The binder covered a patch of helices and loops on the target, a DUF4287 domain-containing protein from Alphaproteobacteria. The patch mixed aromatic rings with small residues, lysines and exposed backbone.

Target sequence: MFAPPCDRIGNYAENRFDHGMTDAPIKGPASYFPSIEKKYGRPIADWQGIVRAHYPAKHMELVAILKSEHGLGHGHANAIVAHALAEDKV

The starting design was a minibinder of 63 residues: MPRIRRIAERIRDRLNALELDDDEFSDEFWERLMRLGLIDEYEDEIEVIWDRFRAERRRRNAQ

Co-folded model of the target and the binder:
């Protein structure tokens, strides 16, 4: 799988400014799971179960449920939902 | 923390140049931040910036 074309200049991005190592790894949803478990005090499997219990709701509605009913920040809710949807499309 | 504000503003500007509805804008904004690895380090700051961007879009879309 190719890294997507990266784009822009930023401090963080400047170290990868289109020379050999500018294809910095894209962080996936699972990279946030340790901090999510620590912040909310529940294992990821619990969150995934909640997401799956709301199928066939779509990505945005699943994120909204985690935010409104469980108080998750948007980025954390997005990571949980993205991972569950990717896993379940097998 | 001007770096995170600058990155977020660049993302906002690129997305505002596309004809995205608010849900699409939200999805793209947050997905780009996730892929860049920025969610945990700047969590509180990003939420404040996001609220500001949503208010800006509401004013823009009202006229």
């Amino acid at each position: 799988m190719f890294a997507p074309p990266c784009d822009r200049i930023g401090n963080y991005a400047e170290n990868r400014f289109d020379h050999g190592m500018t294809d910095a790894p894209i962080k996936g949803p699972a990279s946030y799971f340790p901090s999510i478990e620590k912040k909310y005090g529940r294992p990821i499997a619990d969150w995934q179960g909640i997401v799956r219990a709301h199928y066939p709701a779509k990505h945005m509605e699943l994120v909204a449920i985690l935010k409104s009913e469980h108080g998750l920040g948007h980025g954390h809710a997005n990571a949980i939902v993205a991972h569950a949807l990717a896993e379940d499309k097998v | 923390m001007p770096r995170i504000r600058r990155i977020a503003e660049r993302i906002r500007d690129r997305l505002n140049a596309l004809e995205l509805d608010d849900d699409e804008f939200s999805d793209e904004f947050w997905e780009r931040l996730m892929r860049l690895g920025l969610i945990d380090e700047y969590e509180d700051e990003i939420e404040v910036i996001w609220d500001r961007f949503r208010a800006e879009r509401r004013r823009r879309n009202a006229q």

Nothing was measured at the bench; all structures and binding effects were computed predictions. Each variant was ranked against the parent sequence, meaning the best design up to that point.

The first variant carried E19G, at a binder loop glutamate that had no lasting contact with the target. Basically, the mutation left predicted binding about where it was, and the parent sequence stayed. Gly19 made no steady contact either, and although the binder's placement shifted, this side chain appeared dispensable.

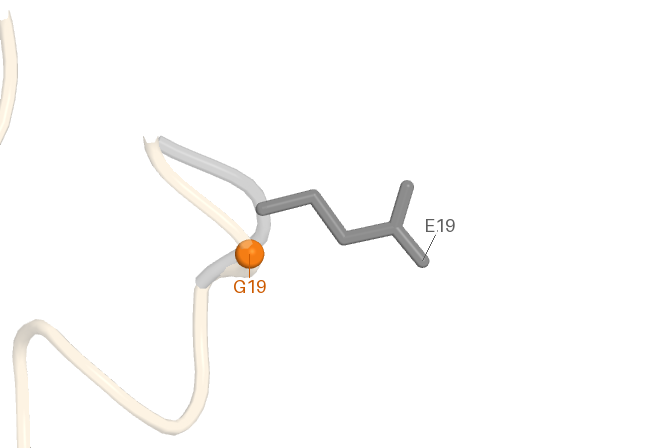
E19G, with the old binder laid onto the new pose, the old residue gray and the new one orange; target residues, blue in the close-ups, were too distant to draw here. These views use one predicted model apiece and draw its polar contacts as dashes; the text goes by what most predictions agree on, which may be fewer bonds.

R3L+W30Q changed binder Arg3, in helix 1 and without a stable target contact, and Trp30 in helix 2, which lay against target His74 and Gly75. In terms of predicted binding, the pair made the binder far inferior to the parent sequence. In a shifted pose, Gln30 touched target His74 and Asn78, while binder Glu43 gained a hydrogen bond to target Tyr40 and binder Glu47 a salt bridge to target Lys67. Losing the broad indole ring plausibly outweighed those additions, though the effect of R3L was not separated.

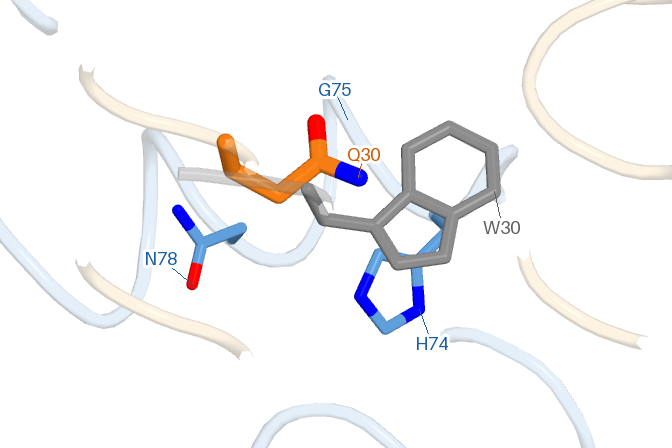
W30Q with target His74, Gly75 and Asn78.

R14E+M34A reversed the charge of binder Arg14, a helix 1 residue with no regular target partner, and shortened Met34 in helix 2, which nestled among target Pro29, Tyr32 and Ala79. On a quick computational pass, the pair seemed to hurt binding. The pose moved, and Ala34 kept only Tyr32, including the backbone hydrogen bond. Reduced nonpolar packing, the charge reversal or both could have been responsible.

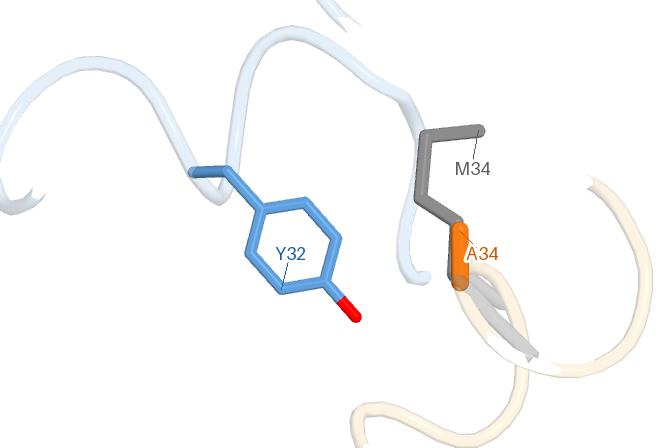
M34A with target Tyr32, the old binder laid onto the new pose.

L33Y+R35S altered two residues in binder helix 2. Leu33 grazed target Tyr32, while Arg35 rested on target Ile26 and shared a backbone-to-backbone hydrogen bond with target Lys27. With these mutations, engagement with the target was predicted to be roughly preserved, and they were not adopted. Tyr33 still only grazed the target, and Ser35 lost the packing but kept the backbone bond, which needs no particular side chain. In the shifted pose, the backbones of binder Gly37 and Leu38 bonded to target Tyr32 and binder Glu47 met target Gly73, perhaps offsetting the loss.

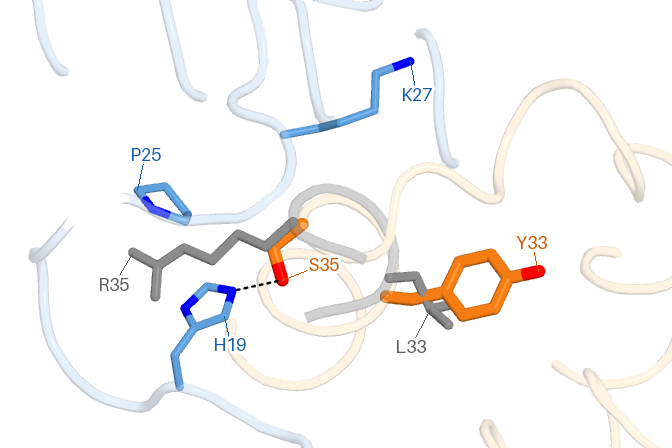
L33Y+R35S with target His19, Pro25 and Lys27, the old binder laid onto the new pose.

R10F+D40W placed aromatic rings at binder Arg10, in helix 1 with no steady target contact, and at Asp40 in a loop. The aspartate touched target Tyr32 and hydrogen-bonded to target Ser35 and His76. Checked in silico, the pair looked like a severe downgrade. No reliable pose emerged, so new contacts could not be read. A bulky tryptophan probably could not replace a compact carboxylate accepting hydrogen bonds, although R10F may have contributed.

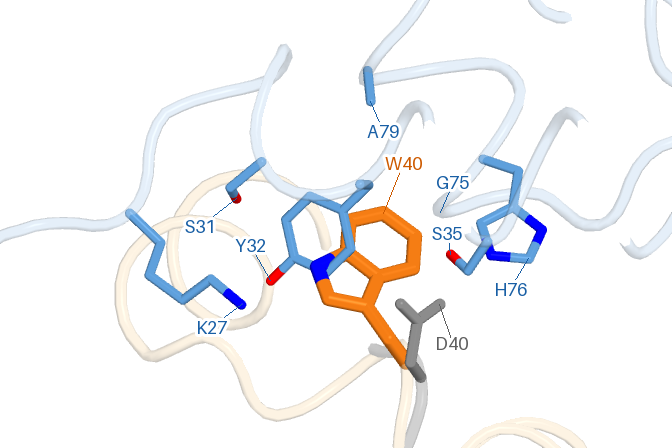
D40W laid onto the earlier design's pose, with target residues including Tyr32, Ser35 and His76.

R14E+E47T paired the charge reversal at binder Arg14 with a change at Glu47 in helix 3, which hydrogen-bonded to the backbone of target His74. Basically, this pushed predicted binding downward. Neither new residue held a target contact, but binder Glu43 took over the backbone bond and settled against target Gly73 and His76. Threonine was presumably too short to reach. Still, R14E had now appeared in two poorer variants, so the decline could not be assigned to E47T.

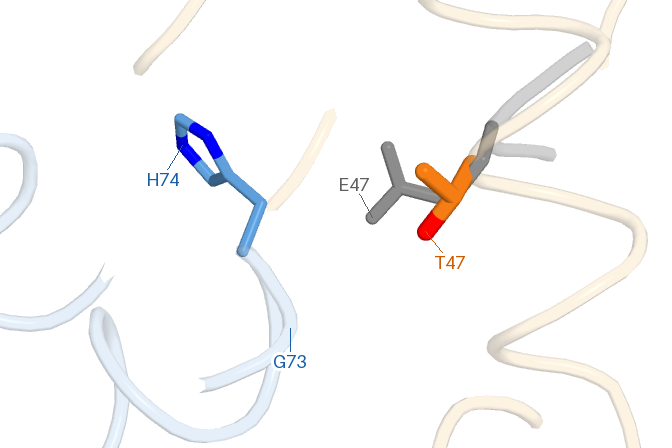
E47T with target Gly73 and His74.

M34R put a charged residue in place of the binder methionine that lay among target Pro29, Tyr32 and Ala79. As modelled, it made the binder far inferior to the parent sequence at binding the target. The complex had no dependable pose. This largely nonpolar site likely offered too little room for a guanidinium group, and little compensation for stripping away its water.

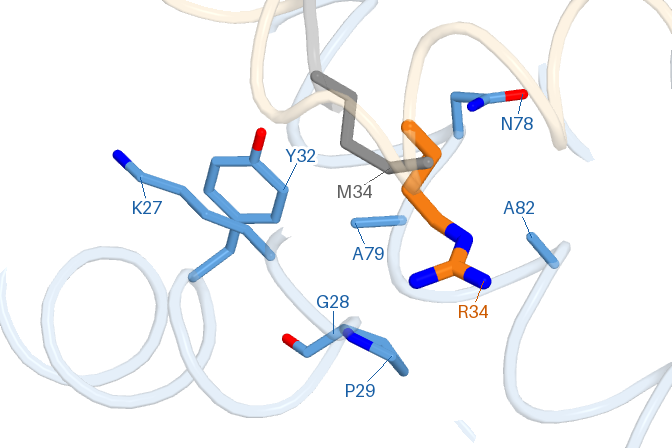
M34R with target residues including Pro29, Tyr32 and Ala79.

R14V changed only binder Arg14, which had no persistent contact with the target. A quick computational pass suggested that it hurt binding badly, and the binder could not be placed with confidence. Interface contacts did not explain this. The arginine may have supported the binder's own fold or charge balance, which would also fit both variants containing R14E.

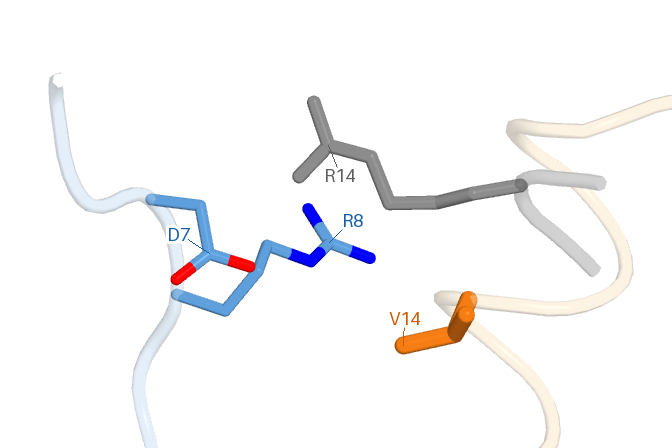
R14V laid onto the earlier design's pose, with target Asp7 and Arg8.

D27R replaced an aspartate in binder helix 2 that only brushed target His59 and Met60. Once the binder took on this mutation, its engagement was predicted to be enhanced, and the variant became the parent sequence. Arg27 packed against both residues. Elsewhere, the backbone of binder Gly37 bonded to target Tyr32, and binder Glu47 reached target Gly73. The longer side chain probably spanned a gap that aspartate left open, though the change in charge may also have mattered.

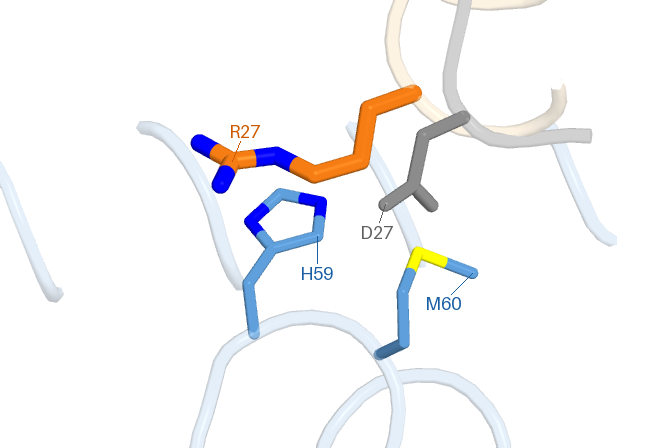
D27R with target His59 and Met60.

D23M+E31N removed two acids from binder helix 2, where Asp23 lay against target Met60 and Glu31 skimmed target Asn78. Checked in silico, the pair looked like an upgrade, and both mutations were carried forward. Met23 stayed on target Met60, and Asn31 hydrogen-bonded to target Asn78. As the pose shifted, binder Glu47 left target Gly73, binder Trp50 left target His74, and binder Arg54 moved away from the like charge of target Lys67. Nonpolar contact between methionines, pairing of amides and reduced repulsion were all plausible contributors, but neither mutation was tested alone.

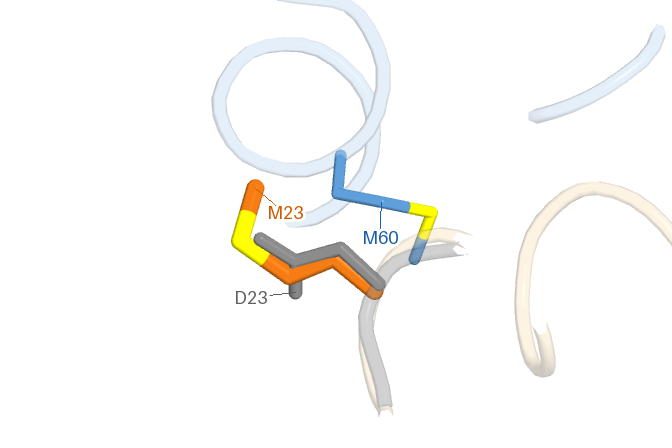
D23M with target Met60, the old binder laid onto the new pose.

W30D+M34I changed two hydrophobic residues of binder helix 2. Trp30 now covered target His74, Gly75 and Asn78, with a hydrogen bond to the histidine, and Met34 still met target Pro29, Tyr32 and Ala79. In terms of expected binding, the variant was far inferior to the parent sequence. Asp30 hydrogen-bonded to target His74 and Asn78 but left Gly75, while Ile34 added target Gly28 and Asn78. The altered pose brought new contacts from binder helix 3 and cost binder Asn31 its hydrogen bond. As with the variant containing W30Q, extra polar contacts may have been a poor exchange for a ring lying over glycine. Isoleucine's branched shape could also have been at fault.

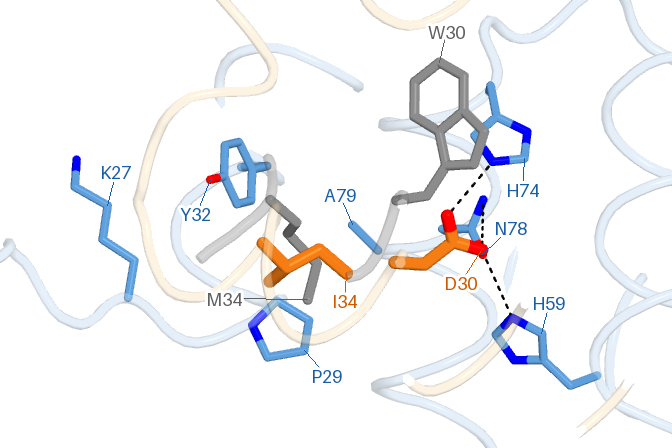
W30D+M34I with target residues including Pro29, Tyr32, His74 and Asn78.

I39E introduced an acid at a binder loop isoleucine that sat against target Tyr32 and Gly75. Basically, it pushed predicted binding sharply downward, leaving no trustworthy pose. The likely cost was burying a carboxylate between an aromatic ring and a glycine, neither of which could balance its charge.

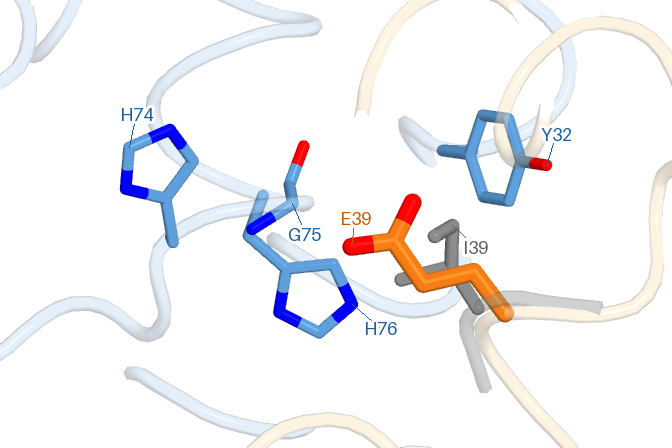
I39E with target Tyr32, His74, Gly75 and His76.

L33I+W50F made conservative changes at binder Leu33, which lightly touched target Tyr32, and Trp50 in helix 3, which by then had no steady target contact. On a quick computational pass, the pair seemed to help binding, and it entered the parent sequence. Ile33 only grazed target Tyr32, as Phe50 did target His74. In the shifted pose, binder Ile39 reached target His76, and binder Glu43 met target Gly73 and bonded to the backbone of target Gly75, while binder Trp30 lost its hydrogen bond. The benefit was probably indirect, with one or both mutations letting neighbouring residues seat more closely.

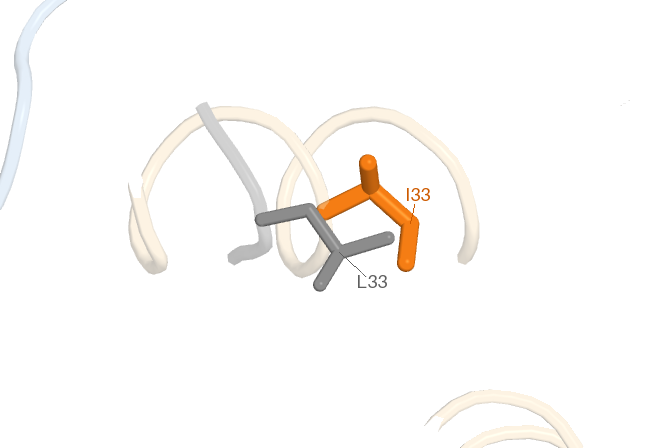
L33I, with no target residue near enough to draw.

E19G was then applied to the updated parent sequence, where binder Glu19 still lacked a target partner. With this mutation, the binder's engagement was expected to be preserved, and the parent sequence was retained. Gly19 formed no lasting contact, again suggesting a tolerant loop position.

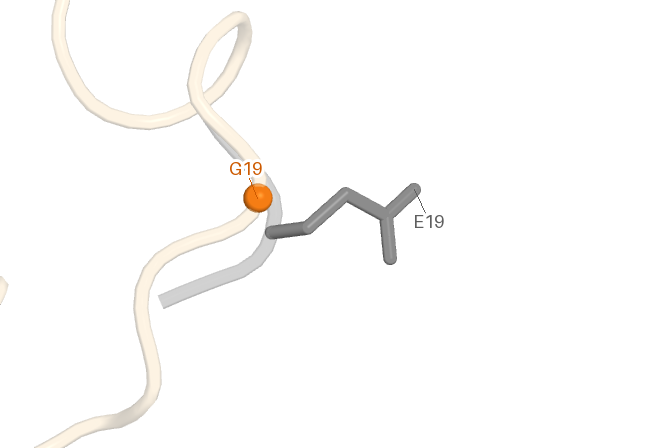
E19G, with no target residue within drawing distance.

M23D+M34A returned binder Met23, which lay on target Met60, to aspartate and trimmed Met34 where it met target Pro29, Tyr32 and Ala79. Checked in silico, the pair looked like a wash and was not kept. Asp23 still touched target Met60, and Ala34 retained only its packing and backbone bond with target Tyr32. Neither methionine therefore seemed essential in this background. The earlier decline with R14E+M34A may have come from R14E, or contacts acquired since may have cushioned the smaller side chain.

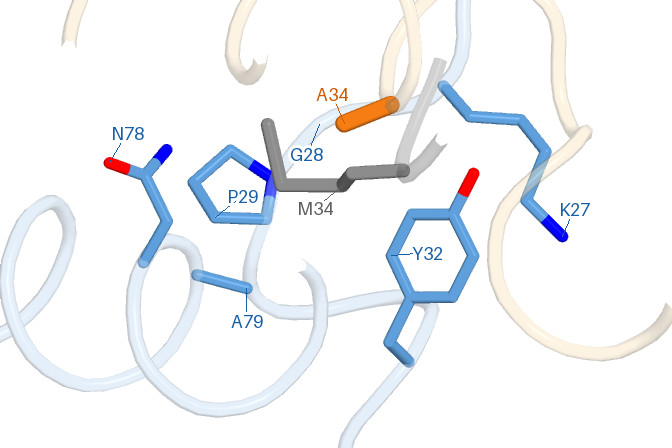
M34A with target residues including Pro29, Tyr32 and Ala79.

R52E reversed a charge in binder helix 3, at an arginine with no sustained target contact. In terms of predicted binding, it left the binder on par with the parent sequence, which stayed unchanged. Glu52 found no target partner either, so the position probably faced solvent.

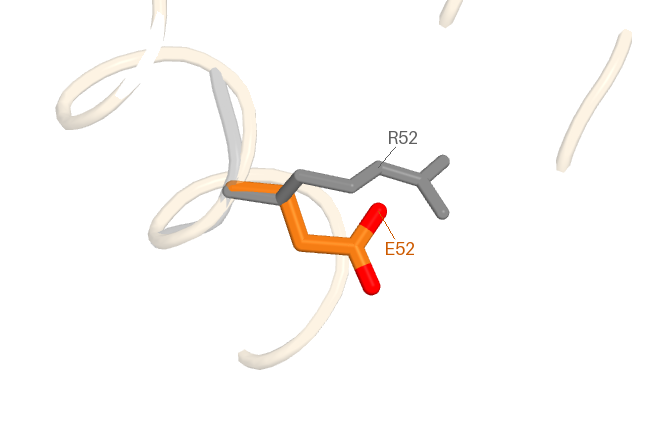
R52E, with the old binder laid onto the new pose and no target residue close enough to draw.

The best design overall carried D23M+D27R+E31N+L33I+W50F. It ranked far above the start in predicted binding and had a confidently modelled interface.

Final sequence: MPRIRRIAERIRDRLNALELDDMEFSREFWNRIMRLGLIDEYEDEIEVIFDRFRAERRRRNAQ

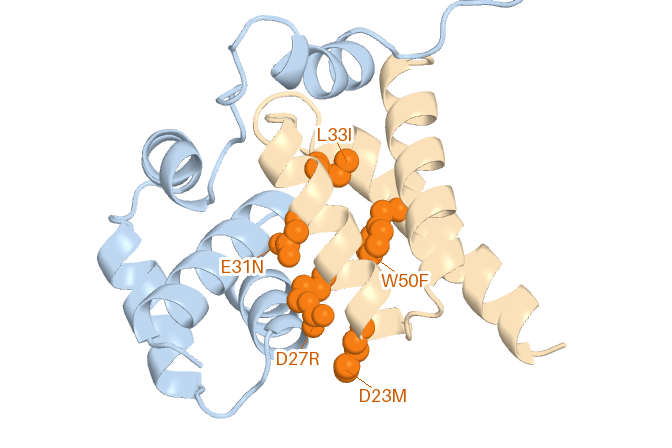
The whole final complex, with the target pale blue, the binder pale orange and the side chains that differed from the start as orange spheres.

The predictions favored a binder that covered target Tyr32 and the stretch from His74 to Ala79 with nonpolar side chains: a broad aromatic at binder position 30, a hydrophobic residue at 39, and an uncharged one at 34, where methionine fitted and alanine was tolerated in one background. Polar groups surrounded this core. Binder Asp40 bonded to target Ser35 and His76, and binder Glu43 and Glu47 paired with target Lys39 and Lys67 while also bonding to exposed backbone. The binder's own backbone at positions 35 and 37 held target Lys27 and Tyr32. Along helix 2, the predictions favored a long side chain at 27 reaching target His59 and, as a pair, methionine at 23 beside target Met60 and an amide at 31 facing target Asn78. Isoleucine at 33 with phenylalanine at 50 also appeared to help the fit.

The predictions argued against arginine at binder position 34, glutamate at 39, and replacing binder Arg14 despite its lack of steady target contact. Less certainly, because those mutations came in pairs, they also argued against smaller polar residues at 30, a bulky ring at 40 and a shortened side chain at 47.